Interviewer: The target is an actinomycete protein annotated as histone acetyltransferase Rv0428c-like SH3 domain-containing protein, possibly just one domain of it: MNQALARLAGLPLGTRVVVRYRIPGGSTDALGELAARDALSCTVATRTGEVVVALADVQLAKEVPPPPPRRDRRII

The starting binder is an antibody Fv: VH: QVQLQQSGDDLVKPGASVKLSCKASGYTSTNPYIDWIKQRPGQGLEWIGRIKLSNGKTYYNEIFKGKATLTVDISSSTAYIQLSSLSSEDSAVYFCAREGNHGYGMPYWGQGTSVTVSS VL: DIQMTQSPASLSASVGETVTITCRTSGDVRNDVAWYQQKQGKSPQLLVYNALIEGDGVPSRFSGSGSVTQYTLKISSLQPEDFGNYYCQHLDSLPFTFGGGTKVEIK

Co-folded model of the target and the binder:
């Protein structure tokens, strides 16, 4: 079992992830929220739309933290 | 493999115009933009603007409005930049670049086209 | 427009040293920062995007960090092929401005 596939199976839907996967002639990334998964694929909701990635093509997957919120600079 | 092939270098006279091309090929991104970047000799990178390959919609850095005009031939996936009223300040390498699939960073760059404006 | 203030403008370091390059932004760019390496006479090459994510094929000695208005590129164990210019860029809002660059030279 690929460690990337094990991580995808364990992450809650809605988790922000990067998934690197094979394409013709190379690899590319999908960065966004893990929107769905099944036995053969996962879906990443990227800022340009949803991307369905075949698990057989996944090379790397990991959680990516969201940007931190603005800090409150008014403390009295 | 995603490739951006740019047109050959140009030597042009002051006051003239030049039109440079950038042909996109290979696996296409769901992000349909081509971005243009200027680099003067020994200087940093300046973002000029971007054009959507699917419909020709443009967005410009305000400092390049009136200097640069971006167009596209949709059927050939070729973006163009026209530079008008050329002066020595326009002598630079011009790159085209493309965002990564799904819209992050710019992993794909053309080889650059050098424009030299001679007096 | 968001300004990217990159520092230092240049640095000299020996092979094997760890160096850091910083970009400060004039507004919160929500981690939408990319880092590029450009060798003399070549096109820029993506190293890091979204502040933290190494591009495909990028050596693990390159890492990004930061948030809000301060972002850092770290090169651990500098190699001879790491000479060149480094640029940050934000992609949060138009225009997608670049930092002024950092020239990295061997000592």
């Amino acid at each position: 079992m690929n460690q990337a596939l094990a991580r995808l199976a364990g992450l809650p839907l809605g988790t922000r992830v990067v998934v690197r996967y094979r394409i013709p002639g190379g690899s590319t990334d999908a960065l966004g929220e893990l929107a769905a998964r099944d036995a053969l694929s996962c879906t990443v909701a990227t800022r340009t739309g949803e991307v369905v990635v075949a698990l057989a093509d996944v090379q790397l997957a990991k959680e990516v933290p969201p940007p931190p919120p603005r800090r409150d600079r008014r403390i009295i | 493999q995603v490739q951006l092939q740019q047109s050959g270098d140009d030597l042009v006279k002051p006051g003239a115009s030049v039109k440079l091309s950038c042909k996109a090929s290979g696996y296409t991104s769901t992000n349909p933009y081509i971005d243009w970047i200027k680099q003067r000799p020994g200087q940093g990178l300046e973002w000029i603007g971007r054009i959507k390959l699917s419909n020709g919609k443009t967005y410009y850095n305000e400092i390049f409005k009136g200097k640069a005009t971006l167009t596209v031939d949709i059927s050939s996936s070729t973006a163009y930049i026209q530079l008008s009223s050329l002066s020595s300040e326009d002598s630079a390498v011009y790159f085209c670049a493309r965002e990564g699939n799904h819209g992050y960073g710019m992993p794909y760059w053309g080889q650059g086209t050098s424009v030299t404006v001679s007096s | 427009d968001i300004q990217m203030t990159q520092s230092p403008a240049s640095l000299s370091a020996s092979v094997g040293e760890t160096v850091t390059i910083t970009c400060r932004t004039s507004g919160d760019v929500r981690n939408d920062v990319a880092w590029y390496q450009q060798k003399q006479g070549k096109s820029p090459q993506l190293l890091v995007y979204n502040a933290l994510i190494e591009g495909d094929g990028v050596p693990s000695r390159f890492s990004g960090s930061g948030s809000v208005t301060q972002y850092t590129l770290k090169i651990s164990s500098l190699q001879p092929e790491d000479f060149g210019n480094y640029y940050c860029q934000h992609l949060d809002s138009l225009p997608f401005t670049f930092g002024g660059g950092t020239k990295v030279e061997i000592k």

Where do they meet?

Designer: CDR-H3 sits against the target's Y21, T28, A30, T46, V51 and loop residue R47, while CDR-L2 covers V18, R20, L31 and V64. Binder residues carry VH or VL, numbered sequentially along each chain, and unprefixed residues are the target's. All structures and outcomes here are computed predictions, not measurements.

Interviewer: What does VH Y27W/VL G55L do to affinity?

Designer: It reduces predicted affinity, so the starting design remains the current lead. VH Y27 in CDR-H1 rests on I23 and P24; the bulkier tryptophan keeps I23 but trades P24 for T28. VL L55, like the glycine, only grazes R20. Either mutation could be responsible.

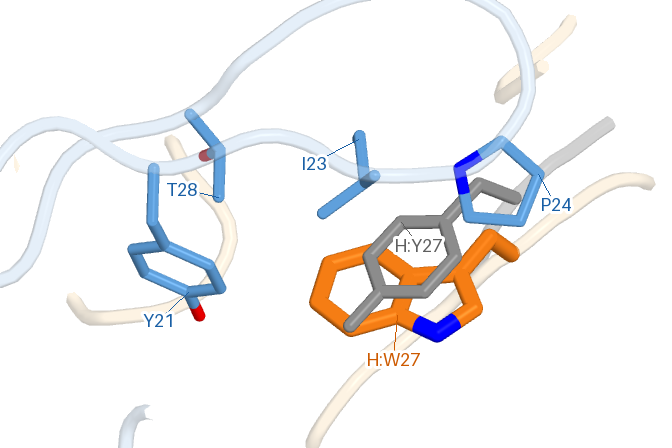
VH Y27W near the target's Y21, I23, P24 and T28, with the old side chain gray, the new one orange and target residues blue. Each close-up shows one of several predicted models, with close polar atoms joined by dashes; the text follows the consensus of the predictions, so the two can differ.

Interviewer: Can VH P107K out-bind the current lead?

Designer: No, it is predicted to fall short. The CDR-H3 proline has no steady contact, and lysine reaches the backbone of S27. But VH H102 loses its hydrogen bond to Y21, and VH R50 nears the like-charged R74. The proline may help shape the loop.

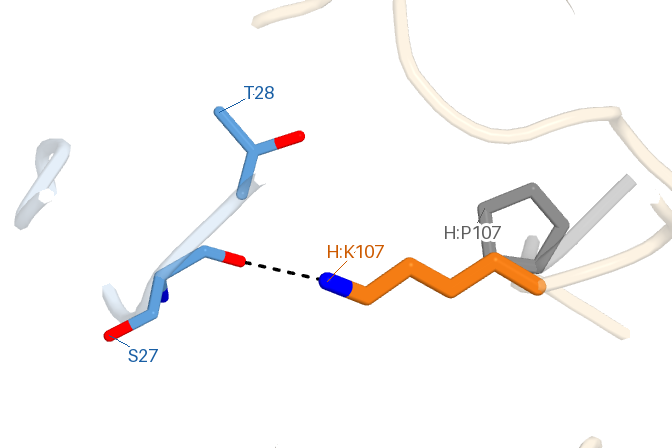
VH P107K with the target's S27 and T28.

Interviewer: Would VH G103Y/VL L94R strengthen the grip?

Designer: Yes, modelled binding strengthens, and this becomes the current lead. Tyrosine keeps the glycine's backbone hydrogen bond to R47 and lays a ring against D29 and L31. VH G100 also bonds to R47, whose salt bridge with VL D32 goes. VL position 94 makes no steady contact either way, so tyrosine is the likelier contributor, though the pair doesn't prove it.

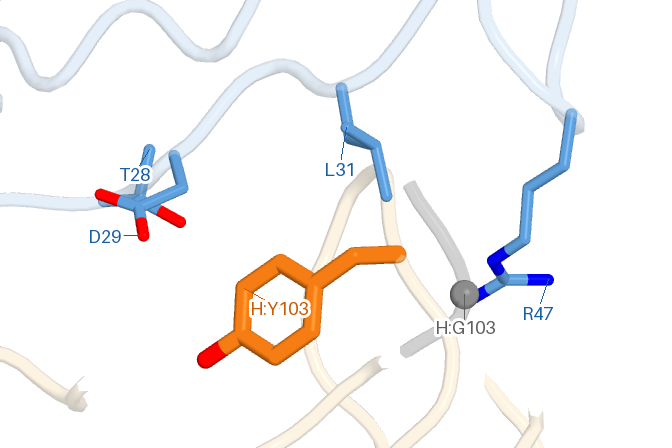
VH G103Y with the target's T28, D29, L31 and R47, the old binder overlaid on the new pose.

Interviewer: Is VH H102Q predicted to bind more strongly?

Designer: No, it appears far weaker. The histidine hydrogen-bonds to Y21 and T48 and nestles against A30, T46 and V51. Glutamine keeps a backbone bond with L31 but loses Y21, T48 and A30. This spot seems to need a compact polar ring.

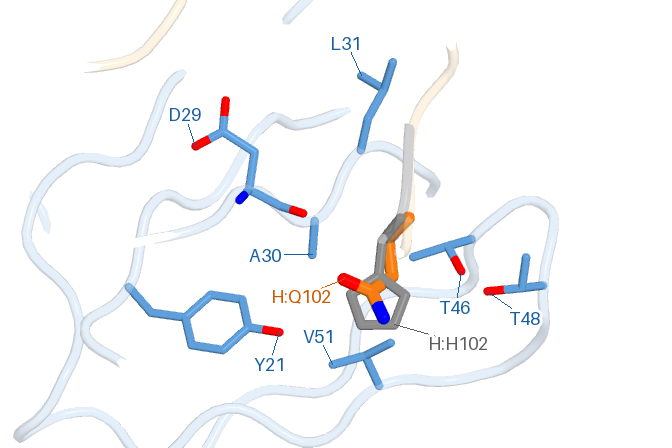
VH H102Q among the target's Y21, D29, A30, L31, T46, T48 and V51.

Interviewer: What consequence does VL L52Q have?

Designer: Predicted binding becomes stronger, making this the current lead. The CDR-L2 leucine leans on P65, whereas glutamine only brushes V64 and P65. Meanwhile VL R30 and VL N31 settle onto P67, so the benefit may be indirect, from CDR-L1 meeting the proline-rich stretch.

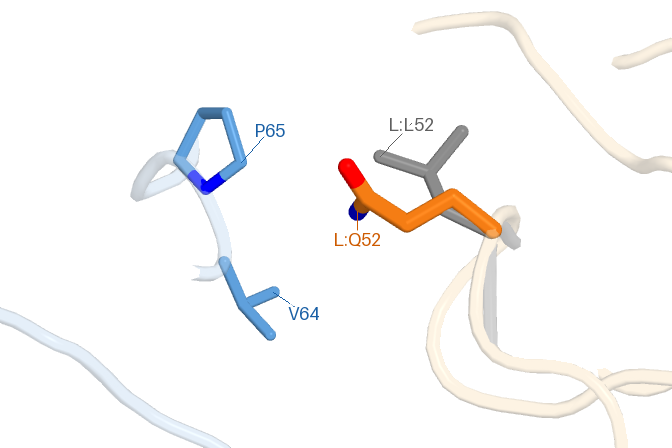
VL L52Q beside the target's V64 and P65.

Interviewer: What happens if we go with VH Y27F/E99V?

Designer: Binding gets much weaker in the prediction. Phenylalanine lacks the tyrosine's hold on I23 and P24, and valine cannot replace the salt bridge from VH E99 to R47. Both losses are plausible causes.

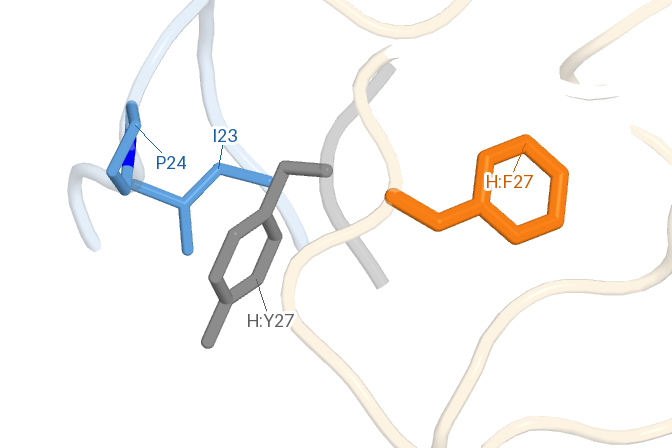
VH Y27F with the target's I23 and P24.

Interviewer: What does VL D32W do to affinity?

Designer: It sharply reduces computed affinity. The aspartate has no steady contact in the current lead, and tryptophan barely reaches R16. However, VL R30 loses P67 and its hydrogen bond to the P68 backbone, suggesting that the large ring unsettles CDR-L1.

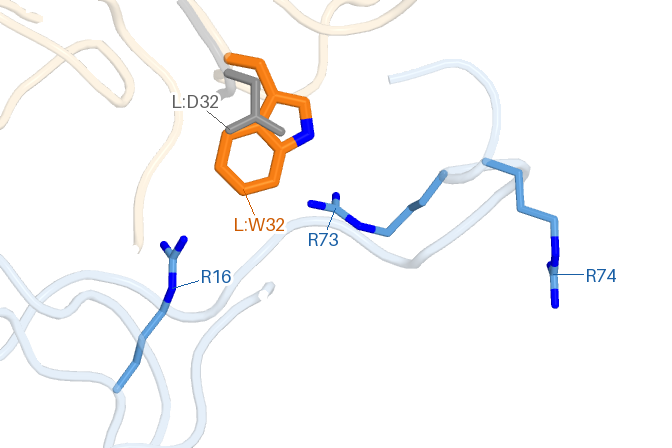
VL D32W with the target's R16, R73 and R74.

Interviewer: Can VH H102Y/VL R94W beat the current lead?

Designer: No, it falls short in the model. Tyrosine preserves the packing on A30, T46 and V51 but not the hydrogen bonds to Y21 and T48. VL position 94 still has no steady contact. A ring alone seems insufficient at VH 102, though the second mutation clouds that reading.

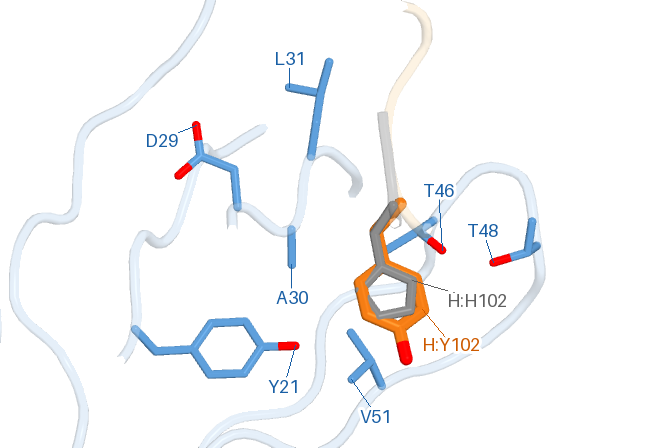
VH H102Y among the target's Y21, D29, A30, L31, T46, T48 and V51.

Interviewer: Would VH Y103L/VL R94T tighten the hold?

Designer: No, the predicted hold is far weaker. Leucine keeps none of the tyrosine's contacts with D29, L31 or R47, and VH E99 and VH G100 also release R47. VL T94 makes no steady contact, so suspicion falls mainly on the lost ring.

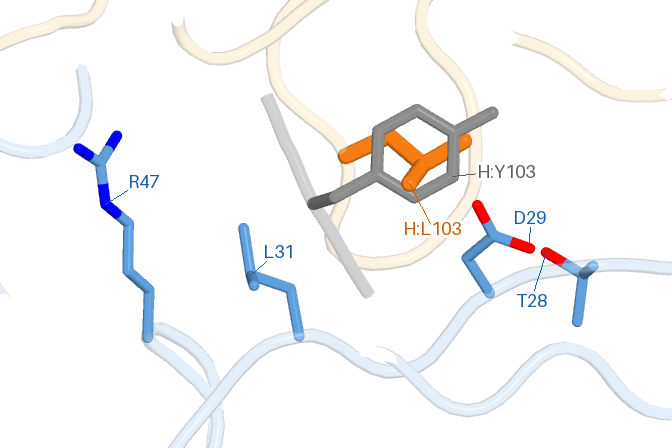
VH Y103L with the target's T28, D29, L31 and R47.

Interviewer: Is VH Y108L/VL I53K expected to bind more strongly?

Designer: No, it appears far weaker, and the complex cannot be placed reliably. In the current lead, VH Y108 only skims S27 and T28, while VL I53 sits on V18, L31 and V64. A charge would plausibly suit that hydrophobic patch poorly, but neither mutation is isolated.

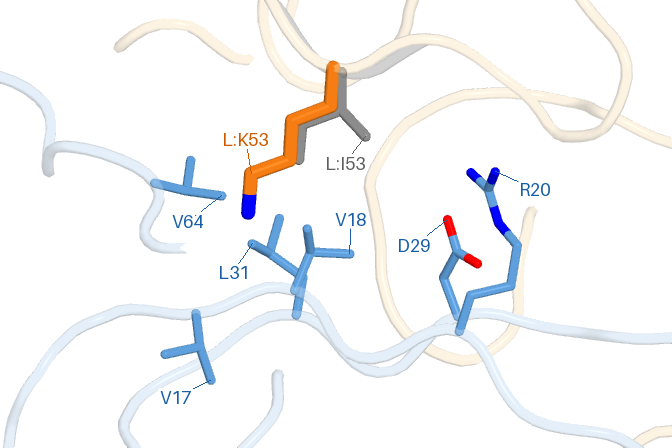
VL I53K overlaid on the earlier design's pose, with the target's V17, V18, R20, D29, L31 and V64.

Interviewer: What follows from VH Y103I?

Designer: Modelled binding becomes much weaker. Isoleucine still touches D29 but loses L31 and the backbone bond to R47. A branched hydrophobic side chain apparently cannot stand in for the long, flat tyrosine.

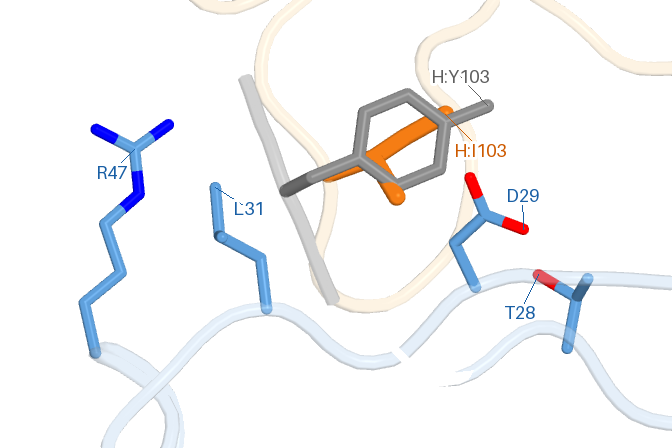
VH Y103I with the target's T28, D29, L31 and R47.

Interviewer: What happens with VH N101D/VL Y49A?

Designer: Predicted binding gets far weaker, with no trustworthy pose to inspect. In the current lead, VH N101 hydrogen-bonds to T28, and the framework residue VL Y49 both packs against D29 and hydrogen-bonds to it. Alanine could replace neither role, but the pair doesn't separate the two mutations.

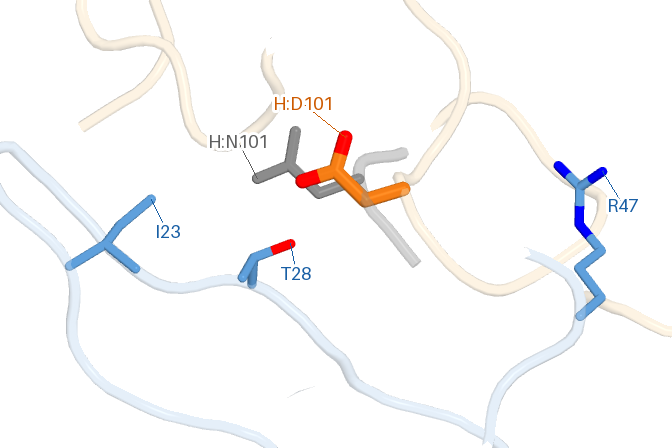
VH N101D with the target's I23, T28 and R47.

Interviewer: What does VL I53V do to affinity?

Designer: It greatly reduces predicted affinity. Valine is just one carbon smaller, yet it keeps only V18, losing L31 and V64. The patch seems to need isoleucine's reach as well as its hydrophobicity.

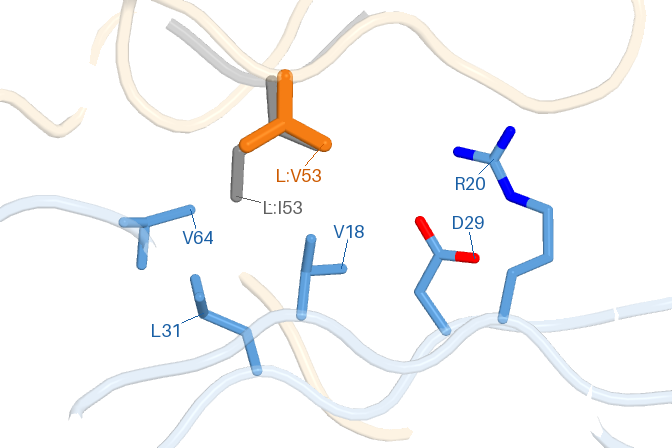
VL I53V with the target's V18, R20, D29, L31 and V64.

Interviewer: Can VL E54L out-bind the current lead?

Designer: No, it is predicted to fall far short, and its pose is uncertain. The glutamate forms a salt bridge with K62 and a backbone hydrogen bond to R20. Leucine removes a negative charge beside these basic residues, which may explain the drop.

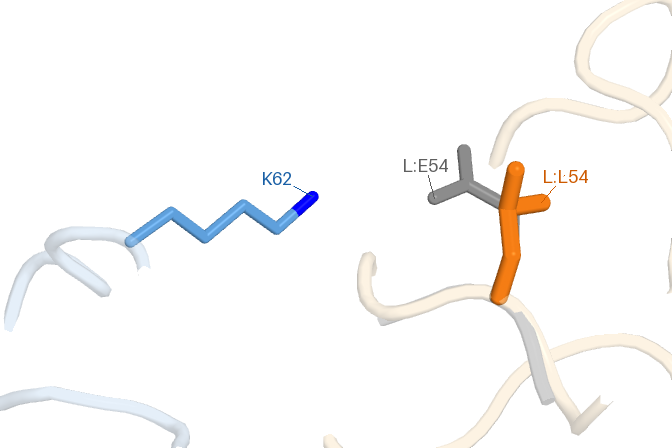
VL E54L overlaid on the earlier design's pose, with the target's K62.

Interviewer: Would VL N50V strengthen the grip?

Designer: No, it weakens the modelled grip. The asparagine hydrogen-bonds to R16 and lies against L31, while valine barely meets either. VH Y103 also slips off L31. A small polar group seems to suit this spot between a charged residue and a hydrophobic one.

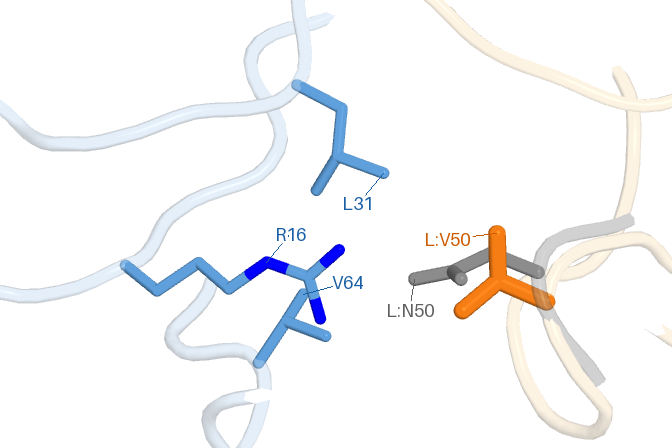
VL N50V with the target's R16, L31 and V64.

Interviewer: Is VH Y103H predicted to bind more strongly?

Designer: No, it appears much weaker. Histidine keeps D29 and the backbone bond to R47 but leaves L31 to VH Y104, and VH H102 loses Y21. The smaller ring probably cannot span the same surface.

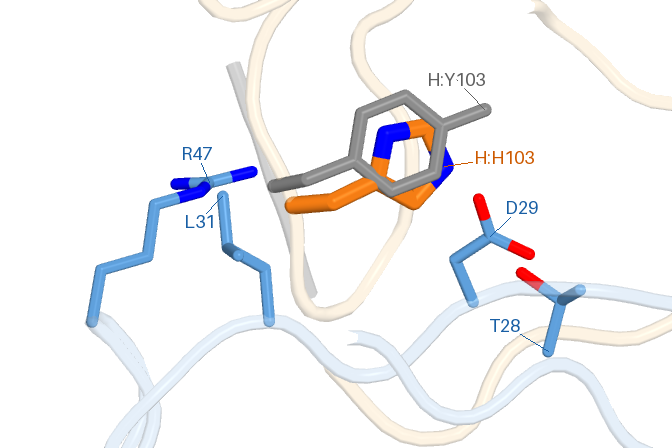
VH Y103H with the target's T28, D29, L31 and R47.

Interviewer: What consequence does VH N101D have alone?

Designer: Predicted binding becomes stronger, and this is now the current lead. Aspartate keeps the hydrogen bond to T28 and adds a backbone bond to R47, whose positive charge may favor an acid nearby. That points to VL Y49A as the problem in the earlier pair.

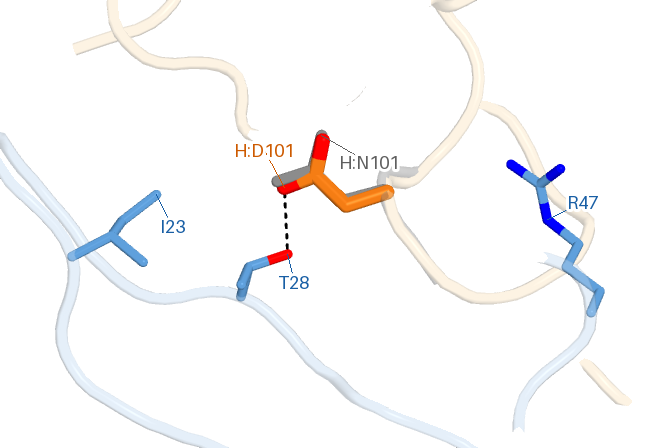
VH N101D with the target's I23, T28 and R47.

Interviewer: What happens if we go with VH Y103H on this background?

Designer: Computed binding again gets far weaker. Histidine loses L31, VH D101 lets go of T28 and R47, and VH H102 loses Y21. The tyrosine seems to brace its neighbors too.

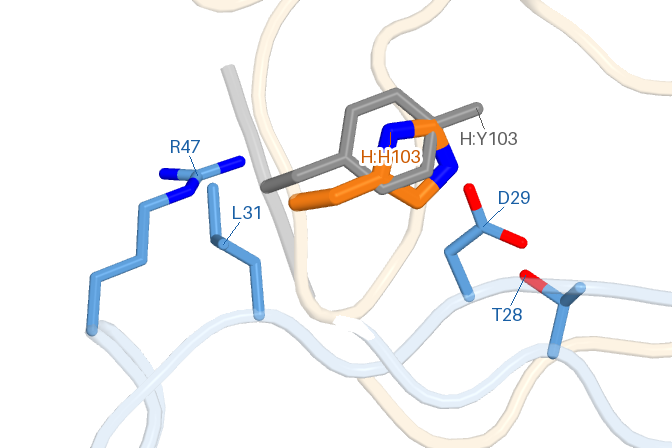
VH Y103H with the target's T28, D29, L31 and R47.

Interviewer: Which design is best overall?

Designer: The one carrying VH N101D/G103Y and VL L52Q/L94R, predicted to bind far better than the start, with a confidently modelled interface: VH: QVQLQQSGDDLVKPGASVKLSCKASGYTSTNPYIDWIKQRPGQGLEWIGRIKLSNGKTYYNEIFKGKATLTVDISSSTAYIQLSSLSSEDSAVYFCAREGDHYYGMPYWGQGTSVTVSS VL: DIQMTQSPASLSASVGETVTITCRTSGDVRNDVAWYQQKQGKSPQLLVYNAQIEGDGVPSRFSGSGSVTQYTLKISSLQPEDFGNYYCQHLDSRPFTFGGGTKVEIK

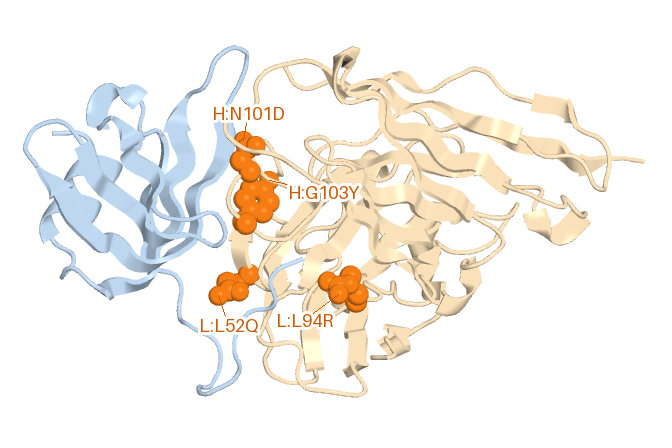
The final complex, target pale blue and binder pale orange, with side chains that differ from the start as orange spheres.

Interviewer: So what does this target want from a binder?

Designer: The predictions favor a CDR-H3 that gathers around R47 with backbone hydrogen bonds and acids at VH 99 and 101. They favor histidine at VH 102, bonding to Y21 and T48, and tyrosine at VH 103, spanning D29 and L31. Tyrosine at VH 27 covers I23 and P24.

On VL, they favor tyrosine at 49 against D29, asparagine at 50 for R16, isoleucine at 53 on V18, L31 and V64, and glutamate at 54 near the basic residues. Glutamine at 52 does better than leucine, perhaps by letting CDR-L1 reach P67.

They argue against shrinking the side chains that cover L31, replacing polar contacts with hydrophobic groups, putting a bulky ring at VL 32, or swapping VH P107 for lysine. Even a conservative mutation can be costly where the modelled fit is close.